Student: The target is a DUF2158 domain-containing protein from Coriobacteriia, and the binder is a minibinder of 89 residues. How does the starting design sit on it?
Target: MTARHSNFFSVGDVVAFETNHHELTGTVEIIDYRGHERACFKGCEWSYDIFVEASPDFDDEPCLYKHIPECDVRPE
Starting design: SFLSKLKSKRGNGRPVVLPLMGKGYTFDDVFEYVEAEVEAYKESGEDVLLILVINKKYPKPNLSKEDLEELKKYAESMGFDAEVIDANQ

Co-folded model of the target and the binder:
Amino acid sequence: MTARHSNFFSVGDVVAFETNHHELTGTVEIIDYRGHERACFKGCEWSYDIFVEASPDFDDEPCLYKHIPECDVRPE
Amino acid sequence: SFLSKLKSKRGNGRPVVLPLMGKGYTFDDVFEYVEAEVEAYKESGEDVLLILVINKKYPKPNLSKEDLEELKKYAESMGFDAEVIDANQ
Repeated sequence: MTARHSNFFSVGDVVAFETNHHELTGTVEIIDYRGHERACFKGCEWSYDIFVEASPDFDDEPCLYKHIPECDVRPE
Repeated sequence: SFLSKLKSKRGNGRPVVLPLMGKGYTFDDVFEYVEAEVEAYKESGEDVLLILVINKKYPKPNLSKEDLEELKKYAESMGFDAEVIDANQ
């Protein structure tokens, strides 16, 4: 059963992910197994809440980006 | 526009970005998604600024401009500052 719940990233990992207009770097804060629930619209079984301490989208203020599908997340 | 909107008065809540995605999803589908997040934050007591984002990178739900405003009003009715941003414009 291990393959069904294999998420690639762990809490505390520093990762790169793509947002609206650019790639950001942040720290994985929460790992969600979404399975096929309706809230996970890209069909990925795993999503990540990624904390960006100084987000250029928000004048270098802290920002949490929720529900980033695993397919949009890469190692830094 | 994205940053200028957020530089206005936004309250004390931590900014939290919620992407609105779901190819062919109706307003009811998207509302359930937003409602689940809002209710979780309300239950936890965490004060957040909800930023609802439409992004061409993600499969788009079938939402009108009026639907987007209704999502924003819902979050506000539950006690949160909220903004809807279309990153495609």

Tutor: In this document, effects on binding are inferred by computation, not observed in an experiment, and the same goes for the structures. In the modelled complex, the binder's first strand runs beside a target strand. Pro15 and Val17 make backbone hydrogen bonds to the target's Leu64, and Val17 also makes one to Lys66. Arg14, at the start of that strand, forms a salt bridge with the target's Glu29.

Three other regions join in. The N-terminal loop lies near the target's Asp57, Phe58 and Asp59. On the first helix, Glu37 pairs with the target's Arg34 and Lys66 and hydrogen-bonds to His67, while Tyr33 and Tyr41 sit nearby. On the far side, the loop around Asn55, Lys57 and Tyr58 meets the target's Asn20, Glu18, Asp72 and Lys42. Ile51, on the second strand, rests against Phe58.

Student: The first mutant carries three substitutions: glutamate 37 to methionine, proline 59 to lysine and alanine 87 to isoleucine. What happens?

Tutor: Together they are predicted to be severely harmful, so the starting design remains the working design. Before the change, Glu37 has its charged contacts, Pro59 touches the target's Lys42 and Ala87 touches Asn20. Afterwards the model no longer places the binder with any confidence, so there are no new contacts to interpret. Methionine cannot replace glutamate's negative charge beside Arg34 and Lys66, and Lys59 would bring positive charge towards Lys42. Either could contribute, but the mutant doesn't separate them.

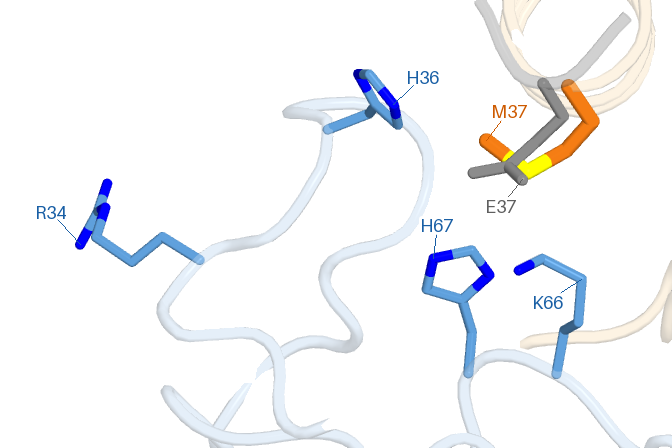
Glutamate 37 to methionine, with the old side chain in gray, the new one in orange and the target's Arg34, His36, Lys66 and His67 in blue. Dashes in these pictures mark polar contacts in a single prediction; the text follows the consensus of the predictions, so the two can differ.

Student: Next come leucine 6 to serine, glutamate 32 to lysine and tyrosine 41 to phenylalanine.

Tutor: This mutant is predicted to be harmless, no better and no worse than the working design, which stays unchanged. Leu6, in the N-terminal loop, loses its contact with the target's Phe58 when it becomes serine. Residue 32 has no lasting contact in either form. On the helix, Phe41 still rests on Lys66, as Tyr41 does, presumably because the aromatic ring is kept. Elsewhere Tyr58 gains a hydrogen bond to Asp72, while Lys57 and Pro59 lose their packing on Glu18 and Lys42.

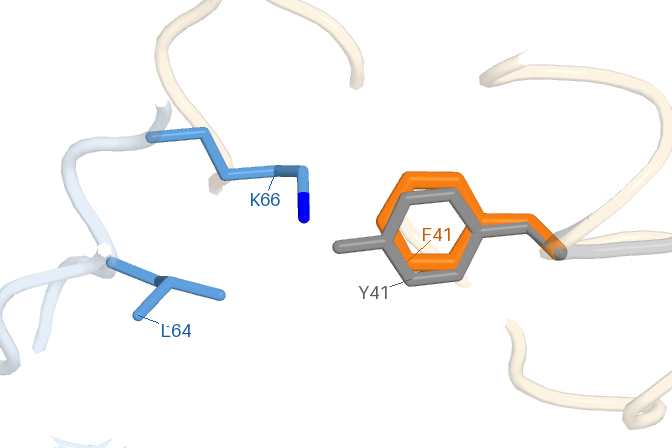
Tyrosine 41 to phenylalanine, shown with the target's Leu64 and Lys66.

Student: What about a single substitution on the second strand, isoleucine 51 to tyrosine?

Tutor: It is predicted to be helpful, and the mutant becomes the working design. Both side chains meet the same target residue, Phe58. A likely reason is that tyrosine offers a larger, aromatic surface to that ring. The binder's Pro19 also comes into contact with Lys66. Since this is the only substitution, the predicted gain belongs to it.

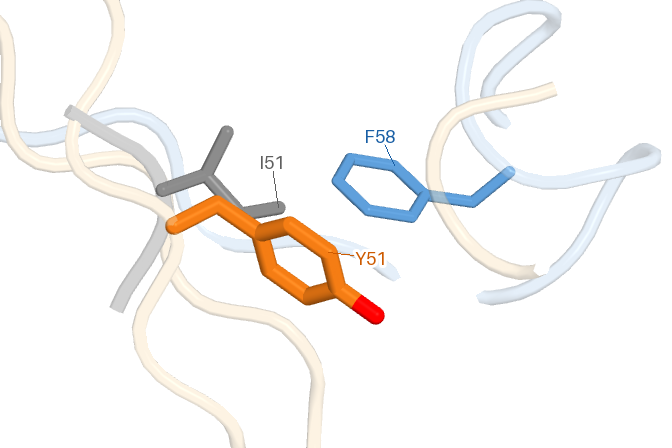
Isoleucine 51 to tyrosine, shown with the target's Phe58.

Student: Now, on that new background, lysine 57 to phenylalanine, in the loop after the second strand.

Tutor: A strongly harmful change, by prediction, and it is not kept. Lys57 forms a salt bridge with the target's Glu18, although it also sits near the like-charged Lys42. Phe57 still touches Glu18 but has no charge to pair with it, which probably accounts for some of the loss. Tyr25, elsewhere on the binder, also loses its contact with Cys40.

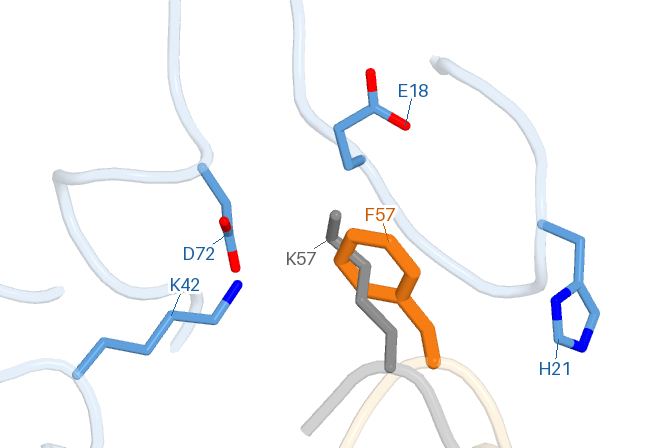
Lysine 57 to phenylalanine, shown with the target's Glu18, His21, Lys42 and Asp72.

Student: Then a triple mutant: arginine 10 to histidine, leucine 18 to alanine and tyrosine 25 to leucine.

Tutor: That combination is predicted to be harmful, so the working design stands. Arg10 gives up a salt bridge with the target's Glu61, and His10 finds no stable partner. Ala18 keeps only a faint contact with Lys66. Tyr25 lies against Arg38 and Cys40, whereas Leu25 only grazes Cys40. Arg14 also loses its salt bridge with Glu29, and Pro19 its contact with Lys66. Smaller or less charged side chains plausibly weaken the interface here, but the three effects can't be ranked.

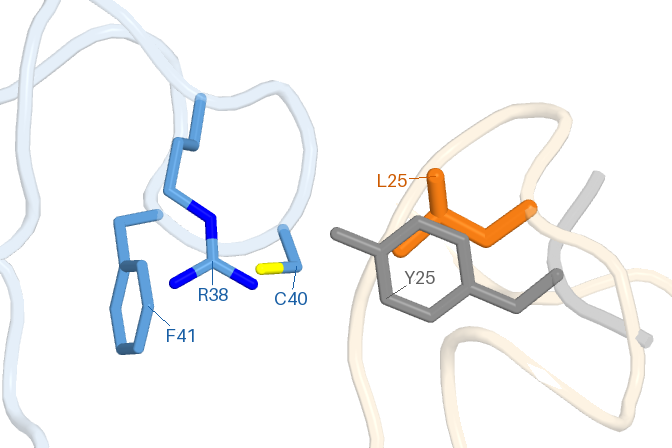
Tyrosine 25 to leucine, shown with the target's Arg38, Cys40 and Phe41.

Student: Another triple: glutamate 37 to aspartate, asparagine 55 to phenylalanine and lysine 56 to proline.

Tutor: Predicted to be helpful, and all three substitutions are carried forward. Asp37 keeps the salt bridge with the target's Lys66 and the hydrogen bond to His67, and now packs on both. Asn55 has a hydrogen bond to Asn20; Phe55 gives that up but spreads over Thr19 and Asn20. Pro56 lightly touches Asn20, where Lys56 has no steady contact. The larger surface at position 55 may help, though the credit has to be shared among the three.

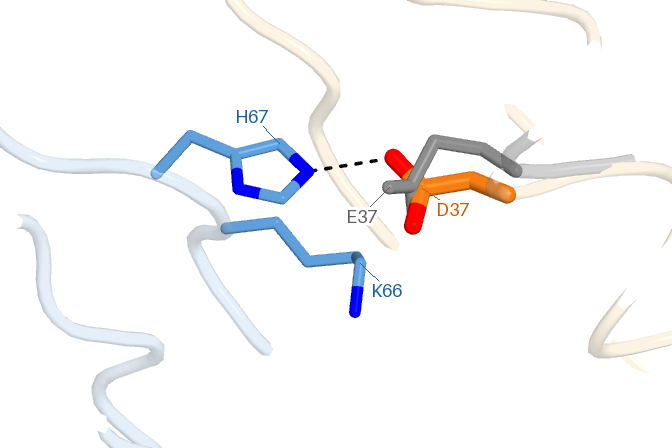
Glutamate 37 to aspartate, shown with the target's Lys66 and His67.

Student: With those in place, how does lysine 23 to phenylalanine do?

Tutor: It is predicted to be harmless, making no real difference, and the working design is unchanged. Lys23, in the loop after the first strand, has no steady contact with the target. Phe23 reaches Cys40, yet the added contact brings no predicted gain, and the contacts don't explain why.

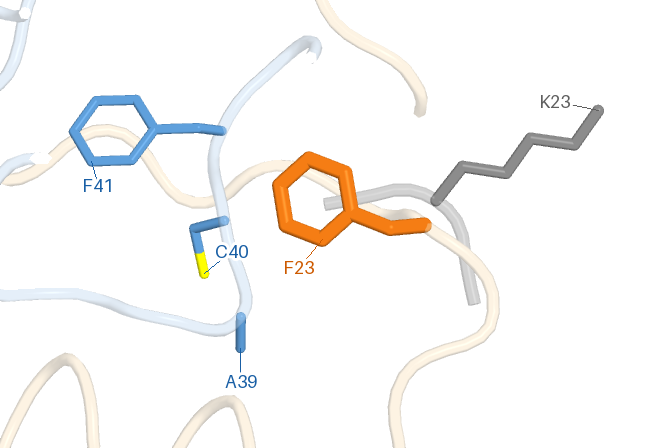
Lysine 23 to phenylalanine, shown with the target's Ala39, Cys40 and Phe41.

Student: And if tyrosine 51 goes to phenylalanine?

Tutor: Again the prediction is harmless, level with the working design, which keeps its tyrosine. Phe51 rests on the target's Phe58 just as Tyr51 does. The two differ only by a hydroxyl group, so the aromatic ring seems to be what matters at this position.

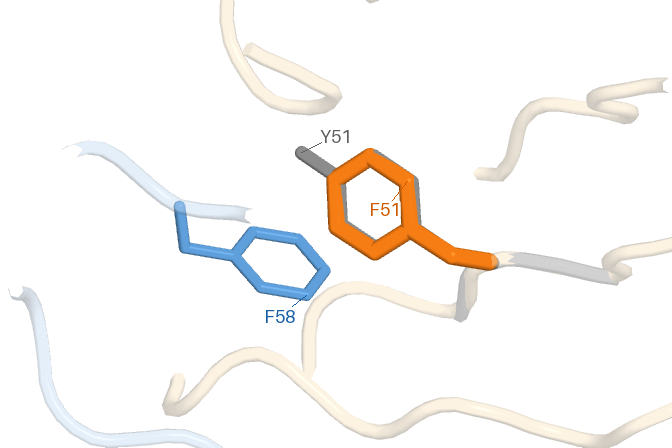
Tyrosine 51 to phenylalanine, shown with the target's Phe58.

Student: Phenylalanine 55 to arginine puts a charge in that loop. What does it do?

Tutor: It is predicted to be strongly harmful and is dropped. Phe55 covers the target's Thr19 and Asn20, but Arg55 holds only Thr19. At the other end of the binder, Ser1 loses its hydrogen bond to Asp59 and Phe2 loses its contacts with Asp57, while Lys7 gains a salt bridge with Asp59. Swapping an uncharged aromatic side chain for a charged one probably suits this spot poorly, though that alone may not explain so large a drop.

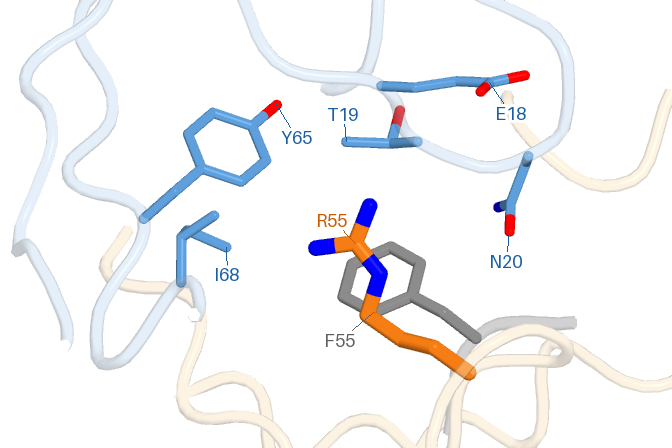
Phenylalanine 55 to arginine, shown with the target's Glu18, Thr19, Asn20, Tyr65 and Ile68.

Student: The next mutant combines glutamate 32 to tyrosine, lysine 57 to histidine and alanine 87 to tyrosine.

Tutor: The set is predicted to be strongly harmful, and the working design holds. Lys57 lies against the target's Glu18 and Asp72; His57 leaves both and touches Thr19 instead. Tyr87 makes a firmer contact with Asn20 than Ala87 does, and residue 32 goes from a faint touch on Arg38 to nothing steady. The N-terminal loop also loses contacts with Asp57, Phe58 and Asp59. Losing lysine's positive charge near two acidic residues is a plausible factor, but the other substitutions may share the blame.

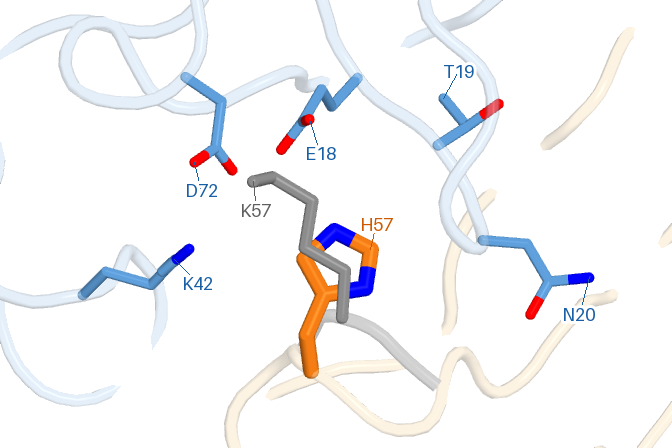
Lysine 57 to histidine, shown with the target's Glu18, Thr19, Asn20, Lys42 and Asp72.

Student: Consider serine 1 to arginine, arginine 14 to glutamine and aspartate 37 to serine together.

Tutor: They are predicted to be harmful as a group, so none is adopted. Arg1 does gain a salt bridge with the target's Asp59, where Ser1 has a hydrogen bond. Against that, Gln14 loses the salt bridge with Glu29 and the contact with Leu64, touching Phe51 instead. Ser37 keeps only slight contact with Lys66 and His67. Two charged side chains become neutral at places where they pair with the target, which probably outweighs the new bridge.

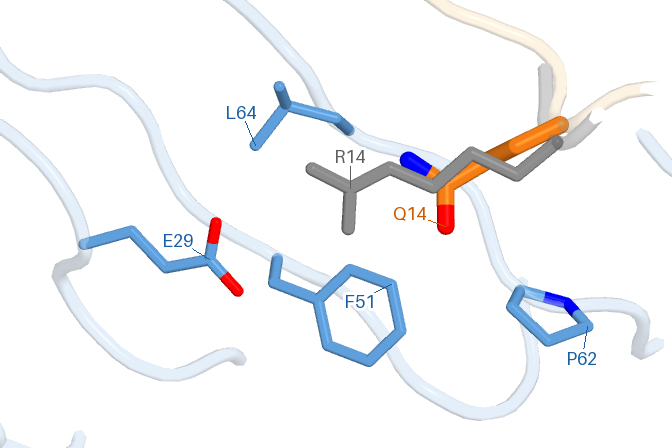
Arginine 14 to glutamine, shown with the target's Glu29, Phe51, Pro62 and Leu64.

Student: How about tyrosine 58 to phenylalanine?

Tutor: Harmless, according to the prediction, with the working design left as it is. Tyr58 packs on the target's Pro69 and Asp72 and hydrogen-bonds to Asp72. Phe58 loses that hydrogen bond but keeps the packing and adds Ile68. The extra nonpolar contact may offset the lost polar one.

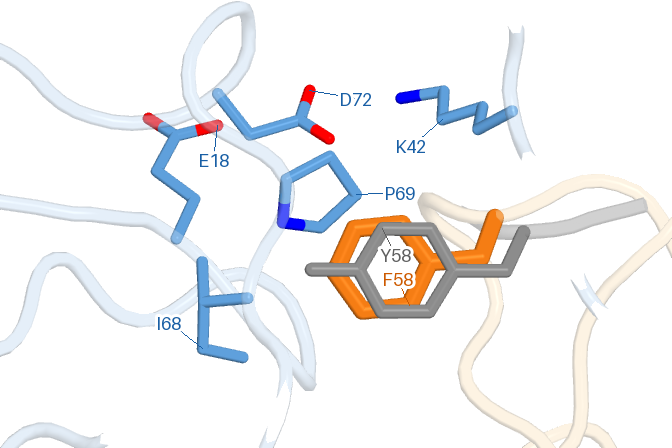
Tyrosine 58 to phenylalanine, shown with the target's Glu18, Lys42, Ile68, Pro69 and Asp72.

Student: Three substitutions now fall on the first strand: arginine 14 to lysine, proline 15 to tyrosine and proline 19 to glutamine.

Tutor: This mutant is predicted to be harmful and is set aside. Its direct contacts look sound: Lys14 keeps the salt bridge with the target's Glu29, Tyr15 adds Glu61 to its neighbours and keeps the backbone hydrogen bond to Leu64, and Gln19 hydrogen-bonds to the backbone of His67. The losses lie nearby. Val16 leaves Leu64, Leu18 shifts from Lys66 to His67, and Asp37 no longer packs on His67. The bulkier Tyr15 may disturb the strand, but the contacts don't settle which substitution is responsible.

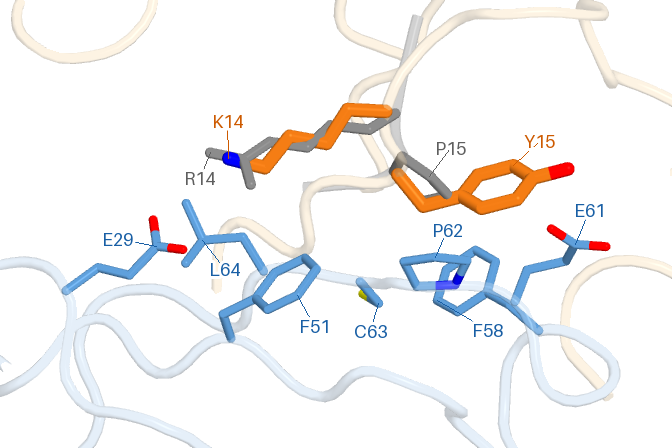
Proline 15 to tyrosine and arginine 14 to lysine, shown with the target's Glu29, Phe51, Phe58, Glu61, Pro62, Cys63 and Leu64.

Student: And leucine 3 to serine, proline 15 to lysine and leucine 50 to isoleucine?

Tutor: Taken together, these are predicted to be harmless, and the working design does not change. Ser3 has only weak contact with the target's Asp57, Phe58 and Asp59, less than Leu3 makes with the last two. Lys15 keeps the backbone hydrogen bond to Leu64 and adds a salt bridge with Glu61, as its positive charge allows. Residue 50 has no steady contact either way. Asp37 loses its salt bridge with Lys66, so gains and losses may roughly cancel.

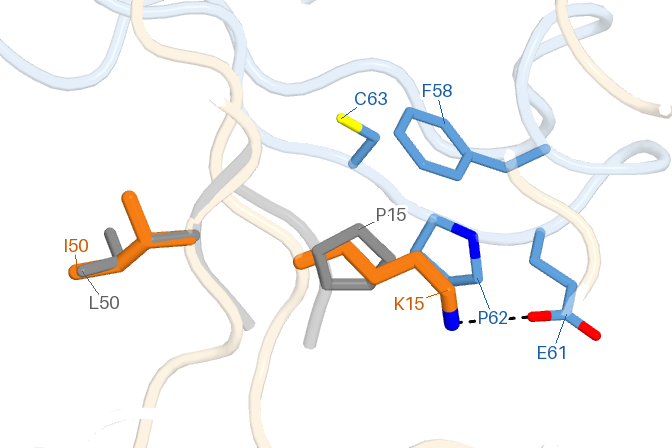
Proline 15 to lysine and leucine 50 to isoleucine, shown with the target's Phe58, Glu61, Pro62 and Cys63.

Student: Back to the loop after the first strand: lysine 23 to tryptophan.

Tutor: Predicted to be harmless too, and not carried forward. Trp23 packs on the target's Arg38 and Cys40, where Lys23 has no steady contact. As with phenylalanine here, more contact doesn't translate into a better prediction, and the contacts offer no clear reason.

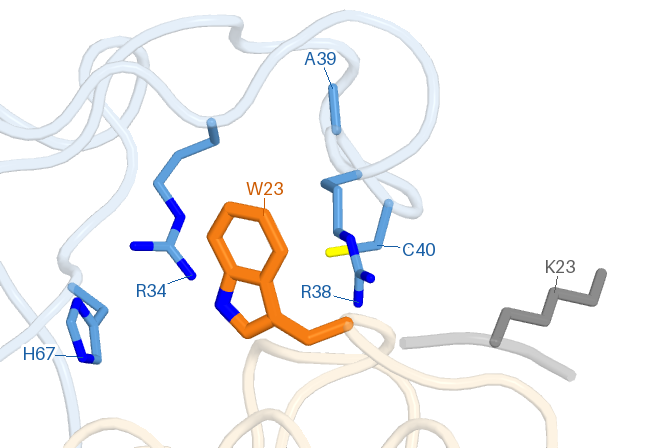
Lysine 23 to tryptophan, with the old binder laid onto the new pose and the target's Arg34, Arg38, Ala39, Cys40 and His67 drawn.

Student: Last, alanine 87 to threonine, near the C-terminus?

Tutor: That one is predicted to be harmless, leaving the working design in place. Ala87 only brushes the target's Asn20, while Thr87 packs on it more firmly. The slightly larger side chain is tolerated but adds nothing detectable.

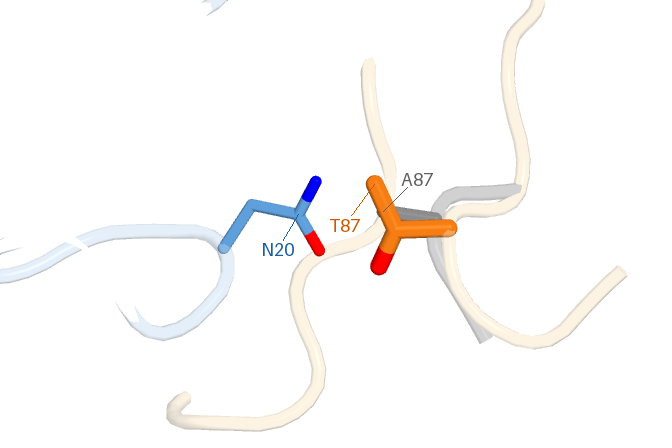
Alanine 87 to threonine, shown with the target's Asn20.

Student: So which design finishes as the best?

Tutor: The one carrying Tyr51, Asp37, Phe55 and Pro56. It is predicted to be far better than the starting design, and its modelled interface is confident. Whether it binds in reality is unknown.
Final design: SFLSKLKSKRGNGRPVVLPLMGKGYTFDDVFEYVEADVEAYKESGEDVLLYLVIFPKYPKPNLSKEDLEELKKYAESMGFDAEVIDANQ

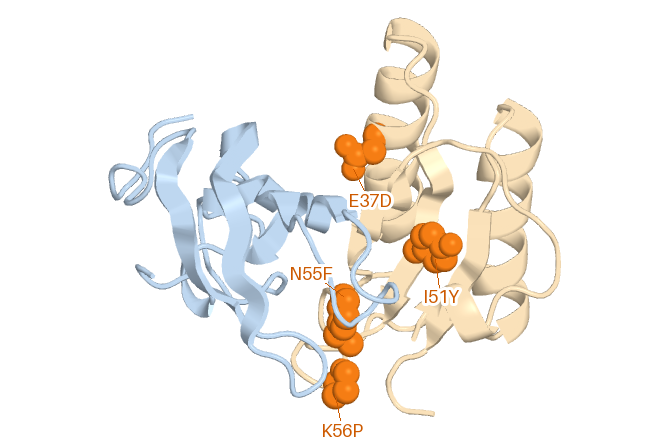
The whole final complex, with the target in pale blue, the binder in pale orange and the side chains that differ from the start as orange spheres.

Student: What does this target want from a binder?

Tutor: The predictions favor matching each patch of the target with the right kind of side chain. Position 51 gives the clearest lesson: an aromatic residue against the target's Phe58 does better than isoleucine, with or without a hydroxyl. Position 57 wants lysine, near Glu18 and Asp72; phenylalanine alone is strongly harmful there, and histidine fares badly in company. At position 55, phenylalanine suits Thr19 and Asn20 and arginine should be avoided, although phenylalanine's own gain was never isolated.

Position 37 appears to want an acidic side chain facing Lys66 and His67. Methionine and serine both appear in harmful mutants and aspartate in a helpful one, always alongside other substitutions. At position 14, a positive charge facing Glu29 looks sensible but not sufficient, since the mutant with lysine is still harmful. The strand from Pro15 to Leu18 supplies backbone hydrogen bonds and nonpolar contact; there, lysine 15 is tolerated within its set, while tyrosine 15 and alanine 18 each belong to harmful ones.

Position 58 accepts tyrosine or phenylalanine, and positions 23 and 87 accept the single changes tried without benefit. So avoid removing charges that pair with the target, avoid placing a charge where an aromatic side chain covers Thr19 and Asn20, and don't assume that an extra contact means better predicted binding.